The target is a bacterial lipoyl-binding domain-containing protein, possibly a single domain of it.

Target sequence: MSEQIELQTSGNMWKVLVKVGDTVTQGQDLFIMEVMKMEVPHQAGISGTVVEVNVKEGEEGLDAGMIAIVIE

Starting nanobody, numbered sequentially along the chain: QVQLQESGGGLVQAGGSLRLSCAASGYTSGIDLMGWYRQAPGKEREFVAAINRDGNTLYADSVKGRFTISRDNAKNTVYLQMNSLKPEDTAVYYCAAWRFRPEFDSYWGQGTQVTVSS

All structures and binding outcomes here are computed predictions, with no experimental measurement behind them.

The first mutant combines L33Y and A50K. Binder L33, in CDR1, rests against target M38 and P41, while A50, in CDR2, only grazes M38. Against the target, this form is predicted to perform far worse than the starting design. No reliable bound arrangement emerges. Both new side chains are larger and may crowd target M38, but their effects cannot be separated.

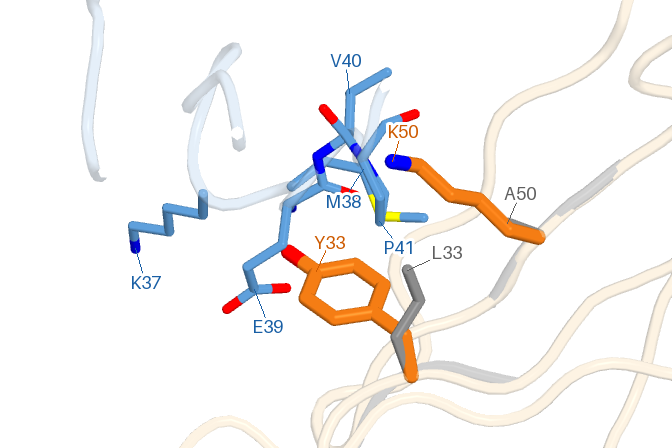
L33Y and A50K laid onto the earlier pose near target M38 and P41, with old side chains gray, new ones orange and target residues blue. These views use one predicted model apiece and draw its polar contacts as dashes; the text follows the consensus of the predictions, so the two can differ.

F100A alters a CDR3 ring that lies against target W14, I32 and E39. Once it is introduced, the predicted interaction weakens sharply, and the binder cannot be placed with confidence. A methyl group probably covers too little of this largely nonpolar patch.

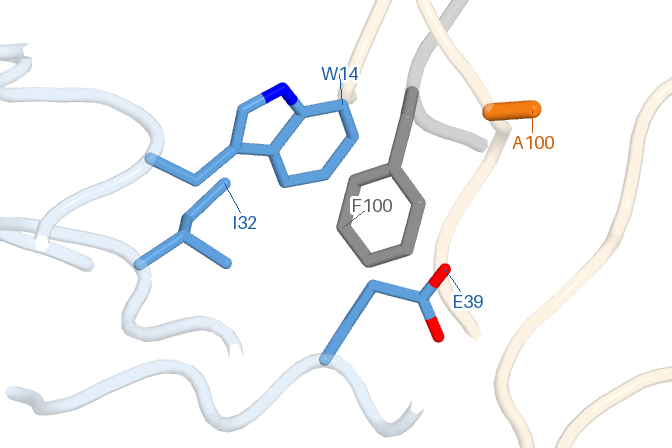
F100A laid onto the earlier pose, beside target W14, I32 and E39.

D32V replaces a CDR1 aspartate close to the like-charged target E39. With it present, the binder's hold is expected to loosen greatly, and the docking becomes uncertain. Removing a repulsion ought to help, so the contacts do not explain this result. The aspartate may support the shape of its loop.

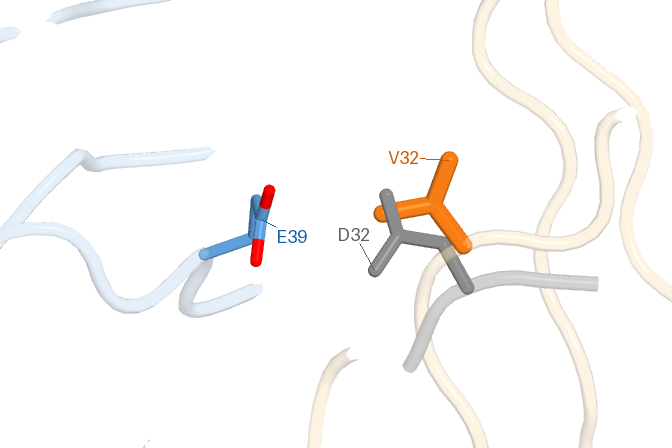
D32V beside target E39.

The next mutant pairs N52V with S106R. Binder N52, in CDR2, hydrogen-bonds to the backbone of target K37 and touches M38; S106, in CDR3, hydrogen-bonds to target D29. Predicted affinity stands far below that of the starting design, with no dependable pose. Valine cannot form the side-chain bond, and arginine may be too long for the serine's place despite its complementary charge. Either could be responsible.

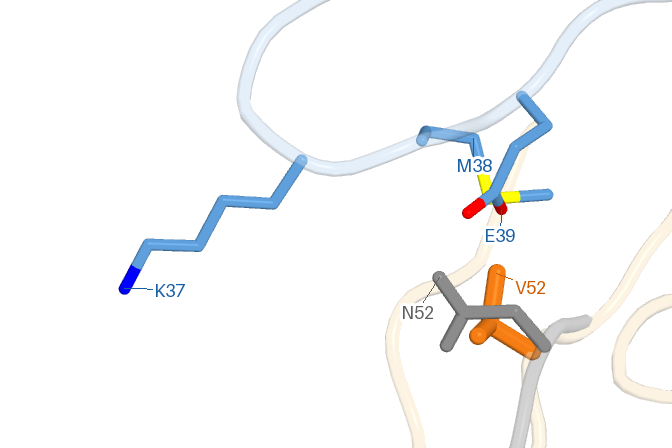
N52V laid onto the earlier pose, beside target K37, M38 and E39.

N52I changes the same asparagine alone, at its contact with target K37 and M38. This form is predicted to perform far worse than the starting design and finds no convincing position. Nonpolar contact with the methionine apparently cannot replace a compact amide bonded to the target's backbone.

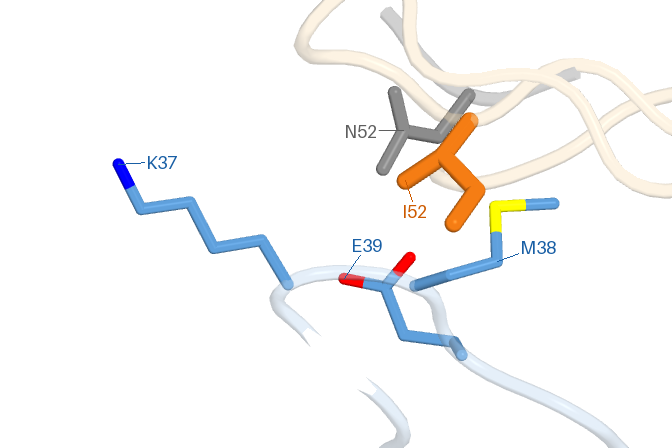
N52I laid onto the earlier pose, beside target K37, M38 and E39.

L33R returns to the binder leucine that meets target M38 and P41. Once it is introduced, the modelled interaction weakens greatly, leaving the binding mode unresolved. Although target E39 is nearby, a long, charged side chain seems a poor match for methionine and proline.

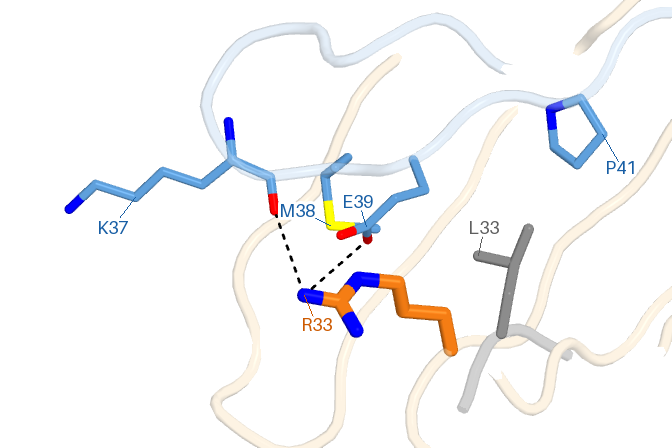
L33R beside target K37, M38, E39 and P41.

F104N replaces a CDR3 phenylalanine that covers target L17, D29 and I32. The binder's hold is expected to loosen markedly, and no trustworthy complex is obtained. A short, polar amide probably leaves the target's leucine and isoleucine without a hydrophobic partner.

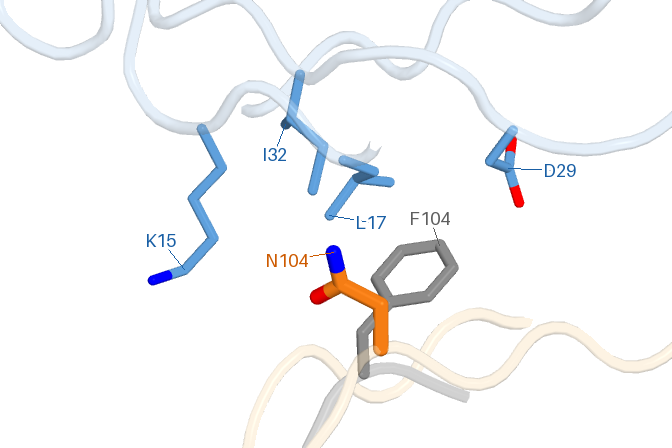
F104N laid onto the earlier pose, beside target K15, L17, D29 and I32.

L33M makes a more conservative substitution opposite target M38 and P41. Predicted affinity stands below that of the starting design, though the drop is smaller than with arginine. The pose is again uncertain. Since methionine is also nonpolar, leucine's compact, branched shape probably matters as well.

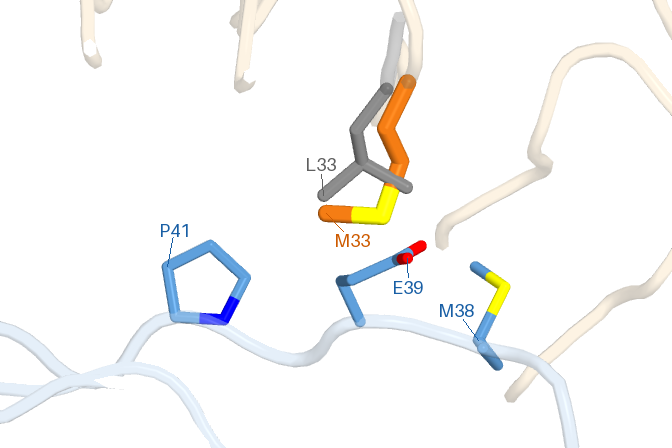
L33M beside target M38, E39 and P41.

L58A and W98F come together. Binder L58, in CDR2, contacts target M38 and V40, while W98, in CDR3, hydrogen-bonds to target D29 and leans against P41. This form is predicted to perform far worse than the starting design, with no well-defined placement. Alanine gives up nonpolar surface and phenylalanine lacks a hydrogen-bond donor, so both are plausible causes.

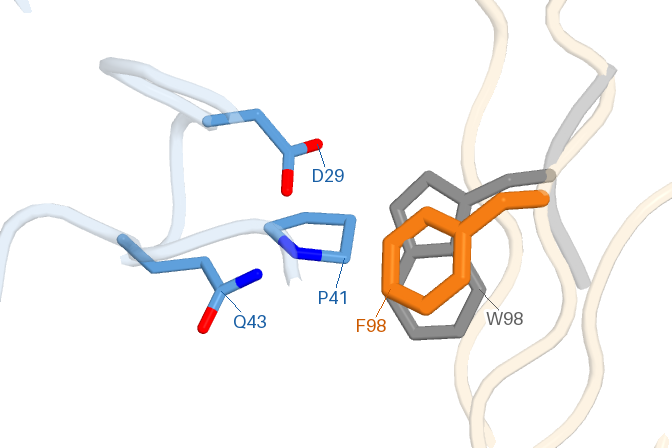
W98F beside target D29, P41 and Q43.

Another mutant joins I51L with W98Y. Binder I51, in CDR2, only brushes target M38, and W98 engages target D29 and P41. Once the pair is introduced, the predicted interaction weakens.

L51 remains marginal, while Y98 keeps both partners and adds a hydrogen bond to target Q43. In the framework, binder Y37 gains a bond to the backbone of target P41, and F47 touches target V40 and bonds through its backbone to Q8. Binder L58 loses target V40, and D32 moves away from target E39. These mostly favorable-looking changes do not explain the decline, and neither substitution can be singled out.

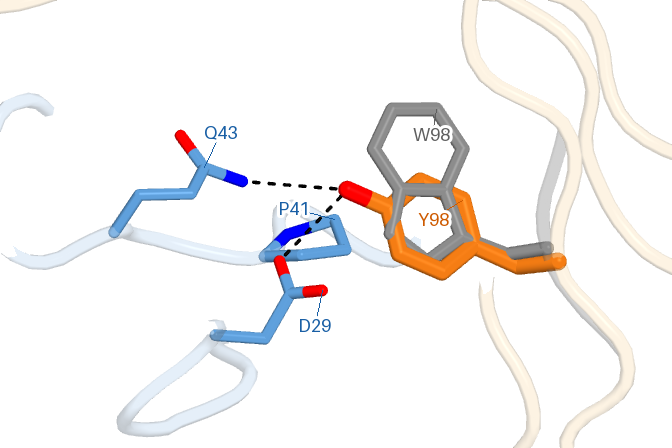
W98Y beside target D29, P41 and Q43.

I51F changes only the binder isoleucine at the fringe of target M38. With it present, the binder's hold is expected to tighten. This mutant becomes the best design so far, and I51F is carried forward.

F51 itself still scarcely reaches the target. Elsewhere, binder L33 gains contact with target E39, Y37 bonds to the backbone of target P41, and the backbone of R45 bonds to target Q8. Binder D32 leaves the vicinity of target E39, and L58 loses target V40. The larger hydrophobic ring may act indirectly, adjusting how CDR2 is seated. Several of these shifts also accompanied the previous mutant, so they are not a sufficient explanation.

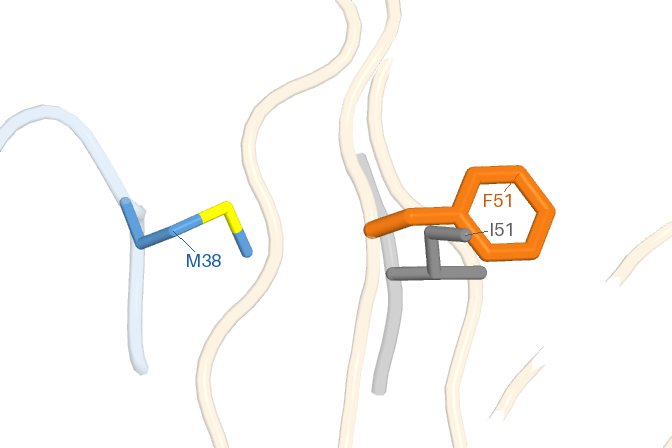
I51F beside target M38.

S106D alters the binder serine that hydrogen-bonds to target D29. Predicted affinity falls far below that of the best design so far, and no credible pose remains. Exchanging a hydroxyl for a carboxylate probably both breaks the bond and sets two negative charges against each other.

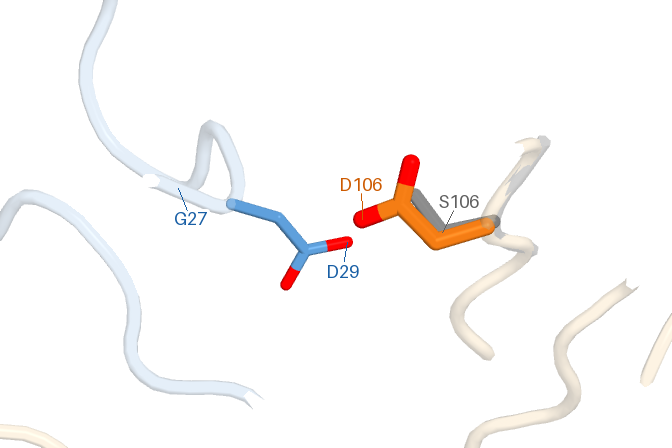
S106D laid onto the earlier pose, beside target G27 and D29.

T57V is next combined with F104M. Binder T57, in CDR2, makes only glancing contact with target M38, while F104 covers target L17, D29 and I32. This form is predicted to perform better than the best design so far, and both substitutions are carried forward alongside I51F.

V57 stays peripheral, and M104 meets the same target residues as the phenylalanine did. Taken with F104N, this suggests that position 104 needs a sizeable hydrophobic side chain but not necessarily a ring. The contacts do not reveal which substitution supplies the gain.

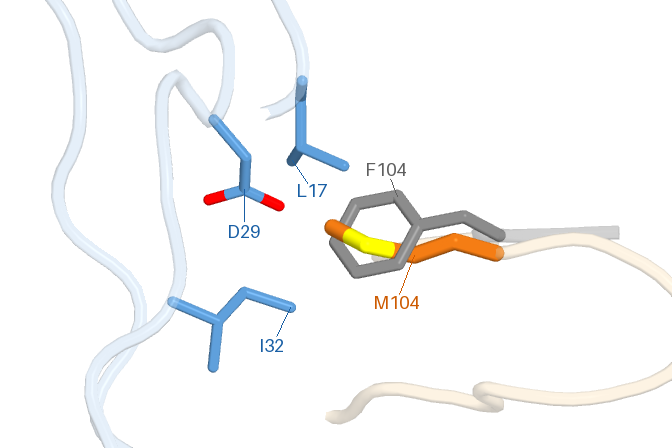
F104M beside target L17, D29 and I32.

N56H replaces a CDR2 asparagine that, in the best design so far, touches target K37 and M38 and hydrogen-bonds to the K37 backbone. Once it is introduced, the predicted interaction persists essentially unaltered, and the substitution is not retained. Histidine keeps both contacts but loses the bond, which suggests that this bond is dispensable or that the ring compensates for it.

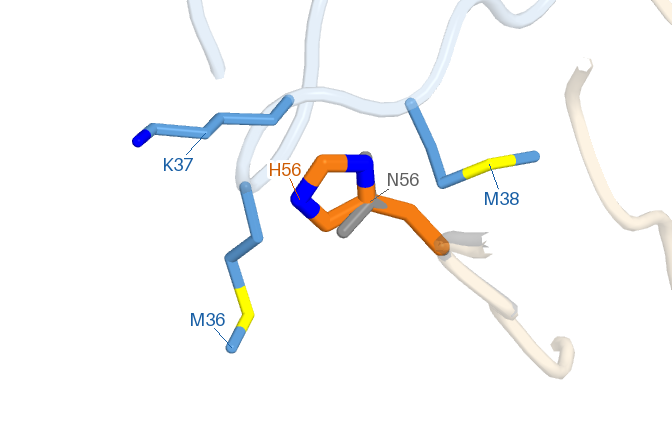
N56H beside target M36, K37 and M38.

F100I revisits the binder ring lying against target W14, I32 and E39. With this substitution, the binder's hold is expected to loosen. I100 retains target W14 and E39 but no longer reaches I32, and binder N56 loses contact with target M38. Isoleucine seems to cover more of the patch than alanine could, but less than phenylalanine's broad face.

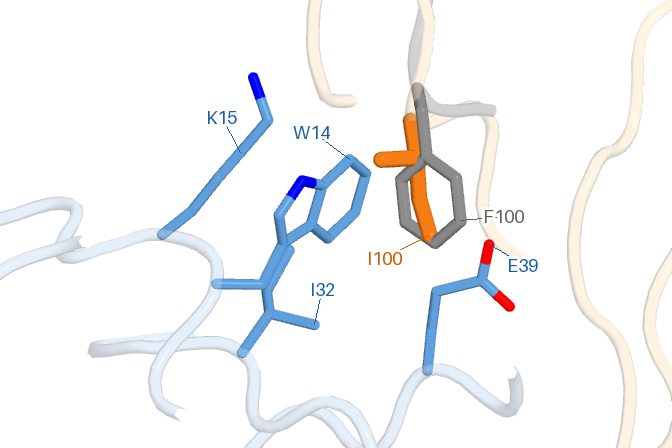
F100I beside target W14, K15, I32 and E39.

N52W replaces the binder asparagine that now hydrogen-bonds to target E39 as well as the K37 backbone, while touching M38. Predicted affinity stands far below that of the best design so far, and the complex cannot be modelled reliably. Like valine and isoleucine, tryptophan probably cannot reproduce the amide's bonding geometry, and its bulk may add crowding.

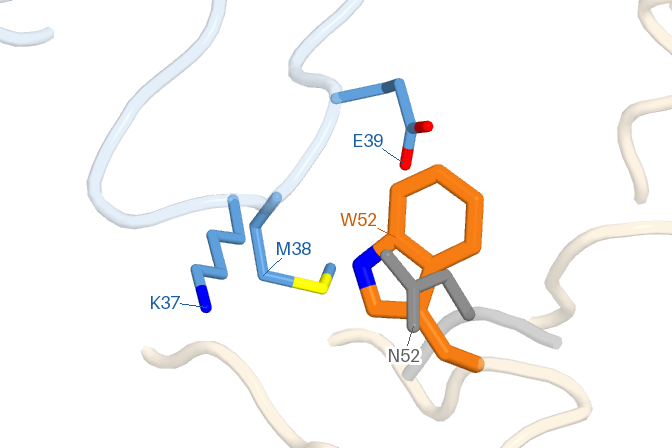
N52W laid onto the earlier pose, beside target K37, M38 and E39.

L33Y is now made on its own, where the binder leucine meets target M38, E39 and P41. This form is predicted to perform far worse than the best design so far, with no settled orientation. In this background tyrosine is harmful without A50K. Together with the arginine and methionine mutants, it points to a snug site shaped for leucine.

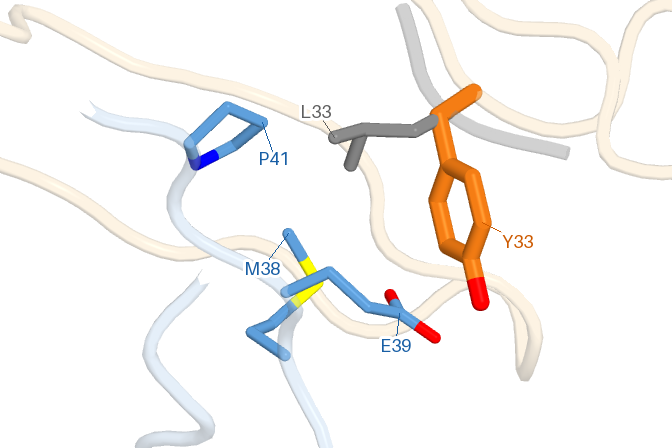
L33Y laid onto the earlier pose, beside target M38, E39 and P41.

F51H exchanges one ring for another at the binder position that skims target M38. Once it is introduced, the predicted interaction weakens sharply.

H51 is just as marginal, but the contacts gained with I51F disappear: binder L33 with target E39, Y37 with P41, and R45 with Q8. Binder D32 returns toward target E39, while F100 gains contact with target P41. A smaller, more polar ring apparently cannot support the same seating. A residue can thus matter greatly while hardly meeting the target.

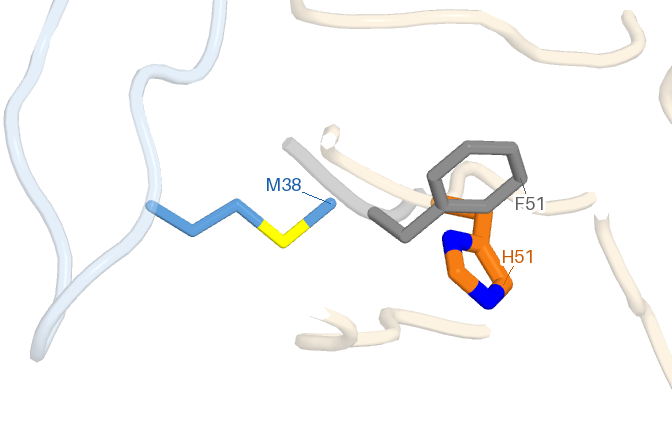
F51H beside target M38.

W98L replaces the binder tryptophan that bonds to target D29 and rests against P41. The binder's hold is expected to loosen greatly, and its placement becomes unreliable. Leucine offers neither a donor nor a flat ring. Among the replacements here, only tyrosine, which has both, appears in a mutant with a confident pose.

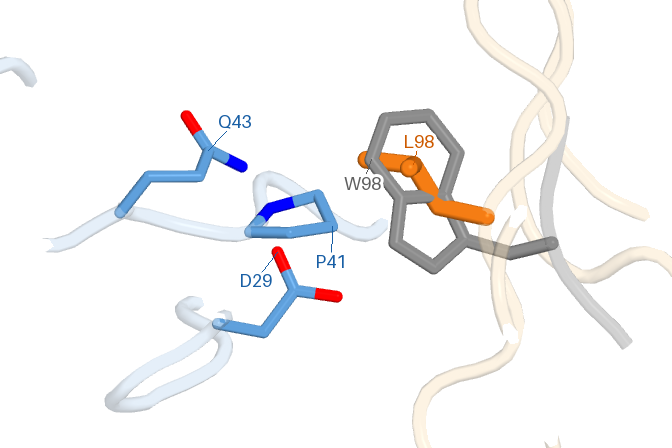
W98L laid onto the earlier pose, beside target D29, P41 and Q43.

The best design overall carries I51F, T57V and F104M. It is predicted to bind far better than the starting design, and its modelled interface is moderately confident.

Final sequence: QVQLQESGGGLVQAGGSLRLSCAASGYTSGIDLMGWYRQAPGKEREFVAAFNRDGNVLYADSVKGRFTISRDNAKNTVYLQMNSLKPEDTAVYYCAAWRFRPEMDSYWGQGTQVTVSS

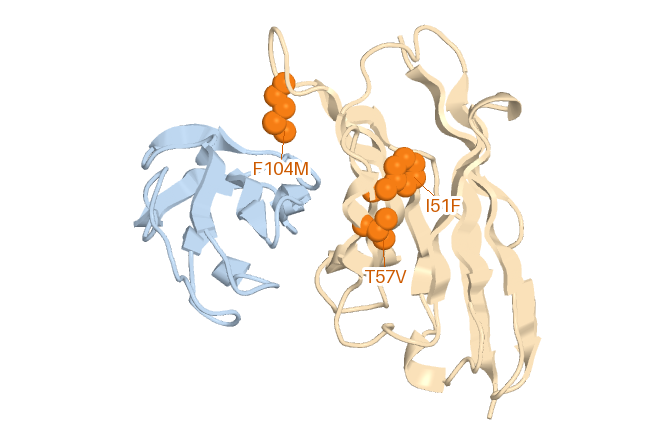
The final complex, with the target pale blue, the binder pale orange and the side chains that differ from the start shown as orange spheres.

For this target, the predictions favor closely fitted hydrophobic side chains alongside well-placed hydrogen bonds. In binder CDR3, they favor phenylalanine at 100 against target W14 and I32, and a substantial nonpolar residue such as methionine at 104 against target L17 and I32. Target D29 is best served by binder W98, which also covers target P41, and by the small hydroxyl of S106.

Around target K37 to P41, the predictions favor leucine at binder position 33 and asparagine at 52, while 56 accepts asparagine or histidine. Phenylalanine at 51 appears to support the interface indirectly. D32 is worth keeping despite its charge, and V57 and L58 belong to the favored design, although neither is tested alone.

The changes to avoid, on these predictions, are longer or bulkier side chains at binder position 33, hydrophobic replacements at 52, smaller ones at 100, small polar ones at 104, histidine at 51, loss of the ring and donor at 98, and a negative charge at 106 facing target D29.